# A nanobody against a Lactobacillus LysR family regulator

Our starting design is a nanobody modeled against a largely helical site on a LysR family transcriptional regulator from Lactobacillus.

The target: MNFKQLNYFLVVAEEGQITSAAKRLFVGQPALSYQLKQLEEELGAKLFIRQPYGIELTEAGKKLRDYAGQILTLAKNVQTEITELDRGDSFCGHDRHGRRGSGQSQRDRDQ

The starting nanobody: QVQLVESGGGLVQPGRSLRLSCAASGYSVGSGISAWYRQAPGKQRELVASIGYLDMPGYADSVKGRFTISRDNGKNTVYLQMNSLKPEDTAVYYCNVGGDKYWGQGTQVTVSS

Predicted starting complex, target first:
């Protein structure tokens, strides 16, 4: 279970359709579906129910939505607080380009 | 009760930059996925960029490497930095949050010599 899978899960839950979520995330629908399937297999439960009008959350899915929101909020808070600690060093009179490079953050998250 | 106000559009020459802002009220931009769409005359509205949980961004191929989406949750504002602008980027740009629910009024971007 990783932050990318939780992000994908929450966006699918918000959109109510895998195709719309894939478009909004700028990912291929097969890649999105694969990551959600891996998440379901790891948790040992189905998270979605297919319906004629789209998808719904199972009871397990509703529980994951609540916890995933908390997990991602905590992850953002940690990132912000560590960045705040670094700002003392970054005030030494130079401009620091925004966030760390996406590759560095992605590599850390993918573990 | 949700309001999204875009600003920062204008007329610029090719190769120049603009920064669009979307100030939100009644909705927290950090609580979900935020997006920028654009619509050129005679074309369908298209998704340009999105920013999700943990500020994970995504971009249409046509703007990748030139546009950067970001947001400032303290100011409740979403940004689109548009560099190396081309005539093909000419459109009305719309801010969107909450799926299809909340849209701004749009801001015109015109790239022309």
């Amino acid at each position: 279970m990783n932050f990318k899978q939780l992000n994908y899960f929450l966006v699918v839950a918000e959109e109510g359709q895998i195709t719309s979520a894939a478009k909004r995330l700028f990912v291929g629908q097969p890649a999105l579906s694969y990551q959600l399937k891996q998440l379901e297999e790891e948790l040992g439960a189905k998270l979605f129910i297919r319906q004629p009008y789209g998808i719904e959350l199972t009871e397990a899915g509703k529980k994951l939505r609540d916890y995933a929101g908390q997990i991602l909020t905590l992850a953002k808070n940690v990132q912000t607080e560590i960045t705040e600690l670094d700002r003392g060093d970054s005030f030494c009179g130079h401009d620091r380009h925004g966030r760390r490079g996406s590759g560095q953050s992605q590599r850390d998250r993918d573990q | 009760q949700v309001q999204l106000v875009e600003s920062g559009g204008g007329l610029v020459q090719p190769g120049r930059s603009l920064r669009l802002s979307c100030a939100a009220s009644g909705y927290s931009v950090g609580s979900g996925i935020s997006a920028w769409y654009r619509q050129a005359p005679g074309k369908q509205r298209e998704l340009v960029a999105s920013i999700g949980y943990l500020d994970m961004p995504g971009y249409a191929d046509s703007v990748k490497g030139r546009f950067t989406i970001s947001r400032d949750n303290g100011k409740n504002t979403v940004y689109l930095q548009m560099n190396s602008l081309k005539p093909e980027d000419t459109a009305v740009y719309y801010c969107n949050v909450g799926g299809d629910k909340y849209w701004g009024q749009g801001t015109q971007v015109t790239v022309s010599s």

Numbering runs sequentially along each chain, not by an antibody scheme. Every structure and every change in binding here is computed, and none is measured.

The binder's I33, Y37, L47, S50 and N96 gather around the target's R24, with L47 and S50 also against the neighboring F26. In CDR2, binder residues Y53, L54 and M56 lie across the target's F3, N7, L10, L72, A75 and K76, and D55 forms a salt bridge with that lysine. Each mutant makes one replacement in the best design so far, the incumbent.

## CDR2 and the surface beneath it

We begin with S50R. The binder's serine hydrogen-bonds to the backbone of target R24 and rests against F26. The replacement likely disfavors complex formation, and heavily. No reliable pose emerges, perhaps because a long cation fits poorly in a small space beside another arginine.

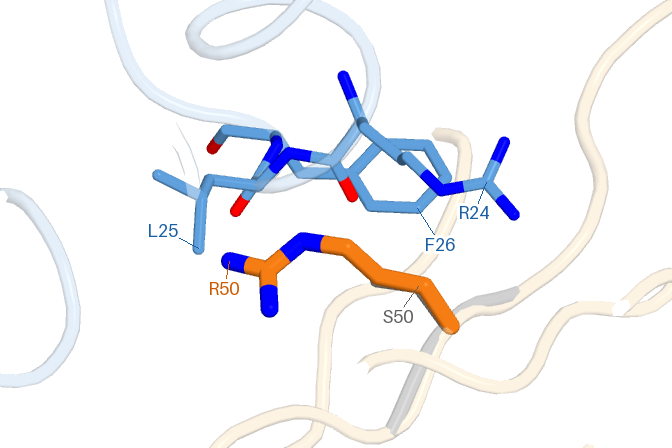
S50R is overlaid on the earlier pose near target R24, L25 and F26, with the old side chain gray, the new one orange and target residues blue. Only one of the repeated predictions is pictured each time, with dashes for its possible hydrogen bonds; the discussion ignores those that don't recur across predictions.

Next is L54F, at a leucine touching the target's F3, L72, A75 and K76. L54F in the binder is expected to raise affinity, and it becomes the incumbent. The ring keeps those contacts except L72, while binder Y53 gains a hydrogen bond to target E14. A broad nonpolar face may suit this greasy patch better.

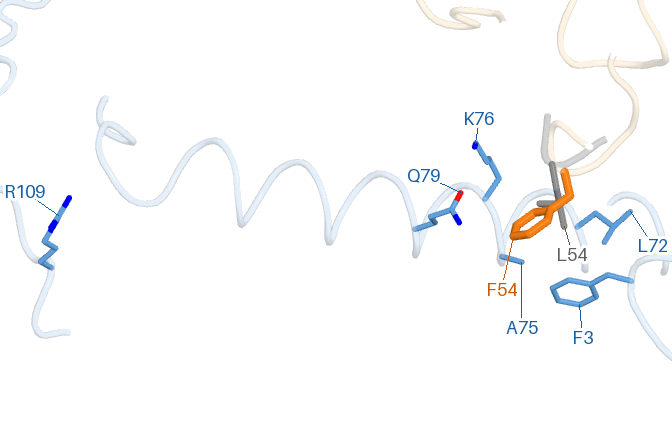
L54F is shown with target F3, L72, A75, K76 and Q79.

Now take G52D, where the binder's glycine only grazes target N7. The prediction is a regression from the incumbent. The aspartate hydrogen-bonds to N7, and binder F54 reaches target L72. But binder Y53 loses its bonds to target N7 and E14, and binder I33 leaves target V11. The new bond seems to come at its neighbors' expense.

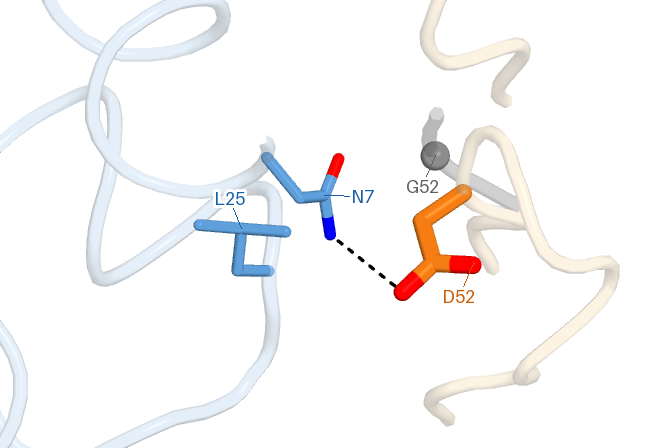
G52D is shown with target N7 and L25.

F54R replaces the ring lying on the target's F3, A75 and K76. In the model, it appears to impair binding severely. Arginine touches target F3 and L72, while binder M56 comes off target F3 and K4, and Y53 loses its bond to E14. Positive charge probably suits neither the nonpolar patch nor the nearby lysine.

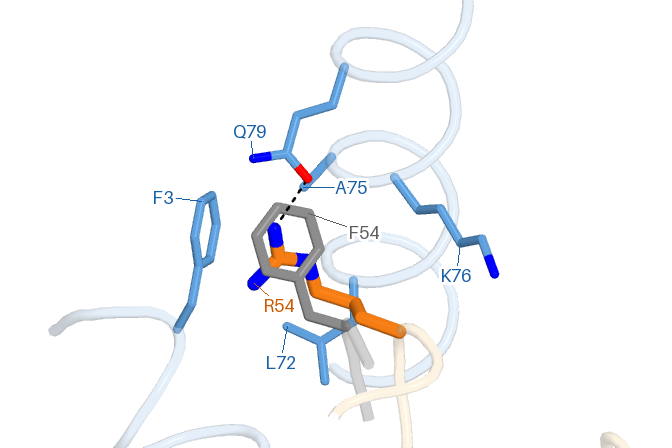
F54R is shown with target F3, L72, A75, K76 and Q79.

Next door, D55T replaces the binder's salt-bridge partner for target K76. What it does, basically, is reduce predicted binding by a wide margin. The pose shifts, threonine hydrogen-bonds to target N7 instead, and the bond from binder Y53 to target E14 goes. The charge pair may have been holding the loop in position.

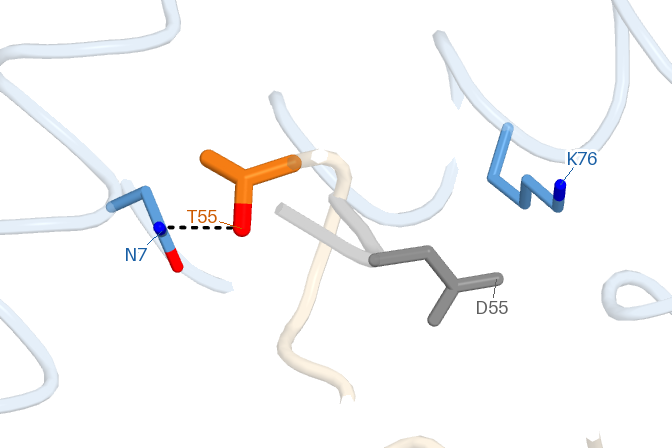
D55T is shown with target N7 and K76.

## Around the target's E14, E15 and R24

In CDR1, A35G removes a methyl group that just brushes target R24. Swapped into the incumbent, it leaves predicted binding about the same, so we keep alanine. Glycine makes no lasting contact, though binder A60 now meets target F26. The methyl apparently contributes little.

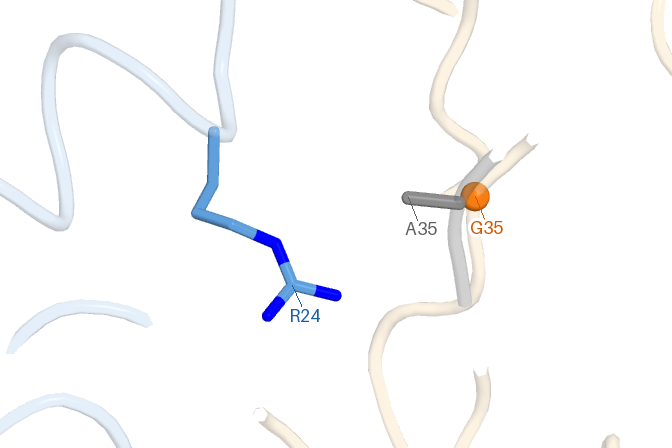
A35G is shown with target R24.

In CDR3, G99S changes a glycine in faint contact with the target's E14, E15 and R24. This likely favors complex formation, and the mutant is our new incumbent. Serine hydrogen-bonds to E15 and, through its backbone, to R24. A small hydroxyl plausibly reaches these charged groups without crowding them.

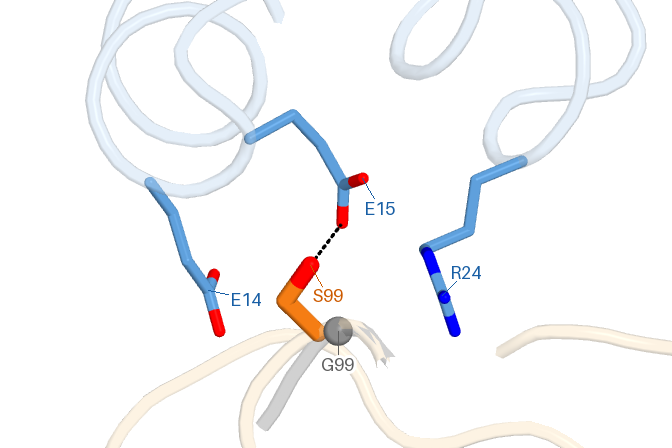
G99S is shown with target E14, E15 and R24.

## CDR2 and CDR3 contacts

With S99 in place, F54L returns to leucine where the ring covers target F3, A75 and K76. The reversal is expected to lower affinity, so phenylalanine stays. Leucine touches all three plus L72, but binder Y53 lets go of target E14, and M56 of K4. Touching more residues need not mean a better fit, and the ring may help seat its neighbors.

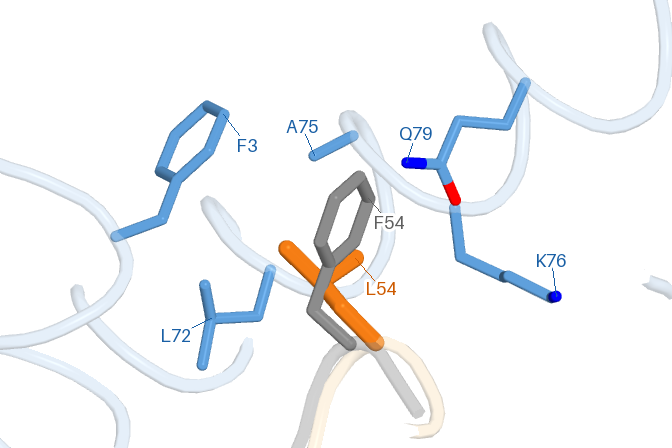
F54L is shown with target F3, L72, A75, K76 and Q79.

N96Y replaces a binder asparagine that hydrogen-bonds to target R24. The computed result is a step down from the incumbent. Tyrosine merely leans on R24, and binder S99 trades its bond to target E15 for contact with E14. Packing seems a poor substitute for those polar links.

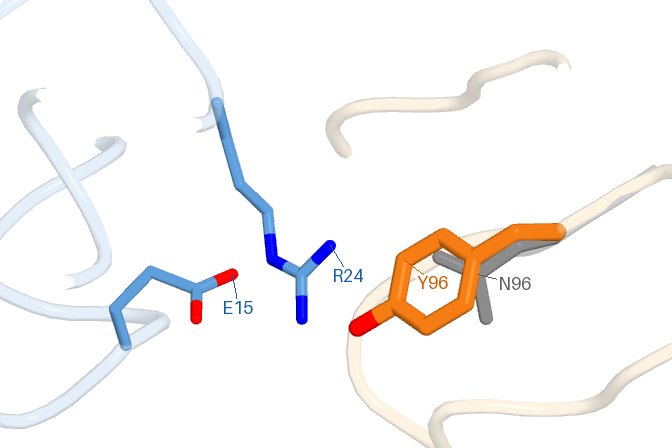
N96Y is shown with target E15 and R24.

G98F puts a ring where the binder's glycine skims target E14. As modeled, it appears to impair binding. Phenylalanine also only skims E14, so the contacts do not explain the loss.

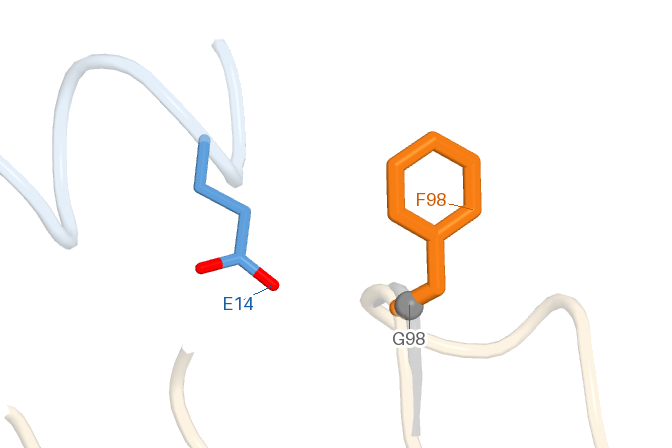
G98F is shown with target E14.

Now consider Y53I. The binder's tyrosine lies against target N7, L10, V11 and L72, and hydrogen-bonds to E14 and, by its backbone, to N7. What this replacement does is sharply reduce predicted binding. The complex has no dependable pose, suggesting that a short, branched side chain cannot span the surface the tyrosine covers.

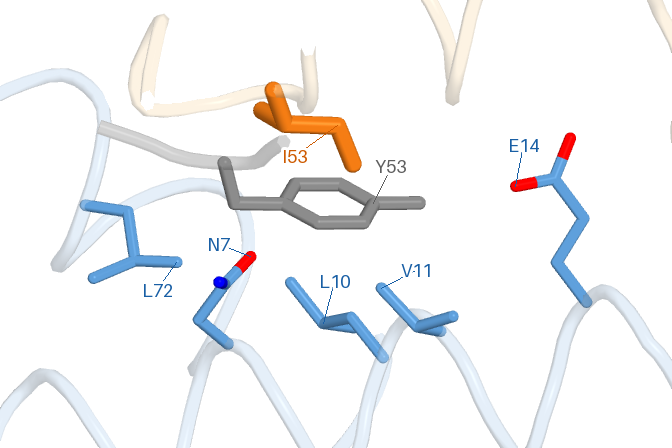
Y53I is shown with target N7, L10, V11, E14 and L72.

Y59F removes the hydroxyl from a binder tyrosine at the fringe of target F26. Swapped in, it hardly alters predicted binding, and the incumbent stands. The contact remains marginal, so the hydroxyl probably matters little.

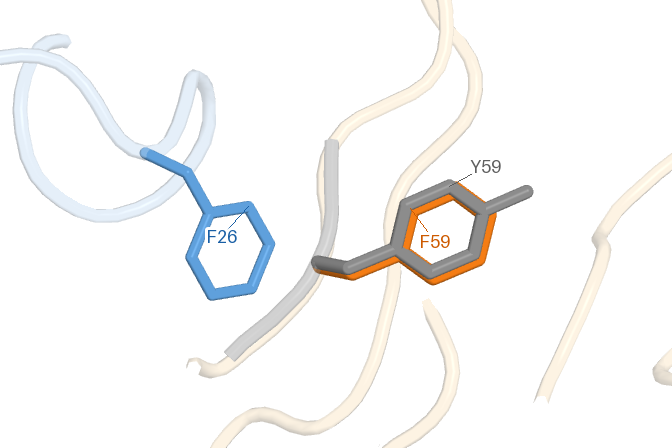
Y59F is shown with target F26.

Beside it, G58I changes a binder glycine that also scarcely meets target F26. This likely disfavors complex formation strongly. The model finds no convincing pose. Isoleucine may be too bulky here, or the backbone may need glycine's freedom.

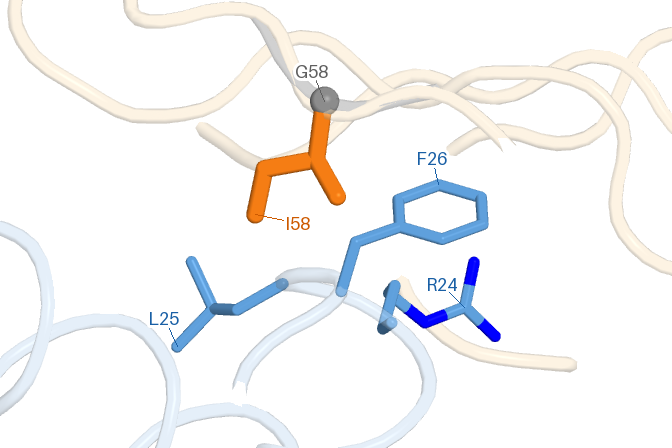
G58I is overlaid on the earlier pose near target R24, L25 and F26.

F54H offers a different ring to the target's F3, A75 and K76, where phenylalanine sits. It is expected to lower affinity. Histidine touches target L72, A75 and K76 and hydrogen-bonds to Q79, but loses F3. Together with leucine and arginine, this suggests the position wants a ring that is also nonpolar.

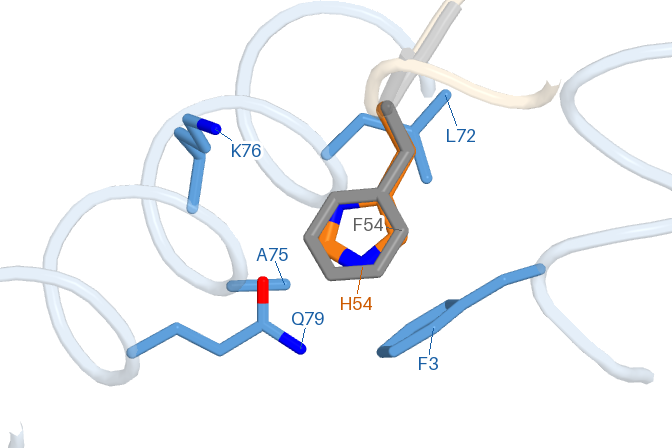
F54H is shown with target F3, L72, A75, K76 and Q79.

## CDR1 and CDR2 along the target's first helices

I33S replaces a binder isoleucine that rests on target V11 and R24 and makes a backbone hydrogen bond to E14. The prediction is an improvement, and this mutant takes over as incumbent. Serine bonds to both E14 and R24, through side chain and backbone alike. Binder S50 gives up target F26, and Y53 gives up L72 and its bond to E14. A small polar group between opposite charges apparently outweighs those losses.

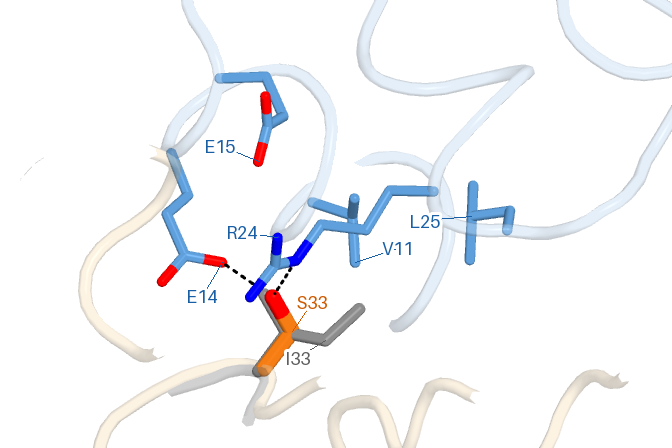
I33S is shown with target V11, E14, E15, R24 and L25.

On this background we revisit G52D, with the binder's glycine still lightly touching target N7. As modeled here, it appears to impair binding greatly. Aspartate again bonds to N7, and binder F54 gains target K76 but loses L6. Binder Y53 stops packing against N7, and G30 loses a backbone bond to target K76. In both settings, the added side chain seems to unsettle the loop.

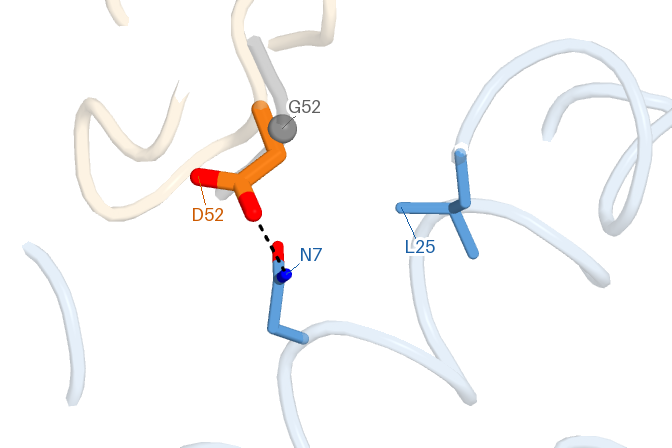
G52D is shown with target N7 and L25.

## The whole interface

The best design overall carries L54F, G99S and I33S. It is predicted to bind far better than the start, with a confidently modeled interface.

Its sequence: QVQLVESGGGLVQPGRSLRLSCAASGYSVGSGSSAWYRQAPGKQRELVASIGYFDMPGYADSVKGRFTISRDNGKNTVYLQMNSLKPEDTAVYYCNVGSDKYWGQGTQVTVSS

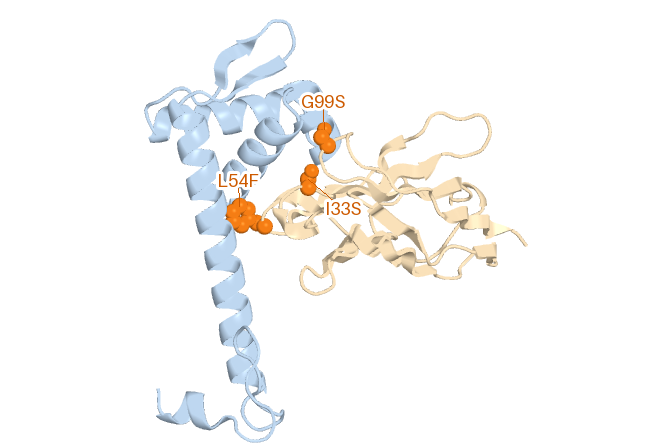
The final complex shows the target in pale blue, the binder in pale orange and the side chains changed from the start as orange spheres.

So what does this target want? The predictions favor aromatic residues over its helical surface. Binder Y53 covers target N7, L10 and V11, while F54 ends up on target F3, L6, I71 and L72, with M56 alongside on F3, K4 and N7. Around the target's charged E14, E15 and R24, they favor compact hydrogen-bonding residues at binder positions 33, 50, 96 and 99, with L47 against target R24 and F26.

They also favor keeping binder D55, although its salt bridge is not among the final contacts, where G30's backbone meets target K76. Binder positions 35 and 59 tolerate the small trims tried. What they advise against in the binder is arginine at 50 or 54, leucine or histidine at 54, isoleucine at 53, tyrosine at 96, and bulk or charge in place of the glycines at 52, 58 and 98.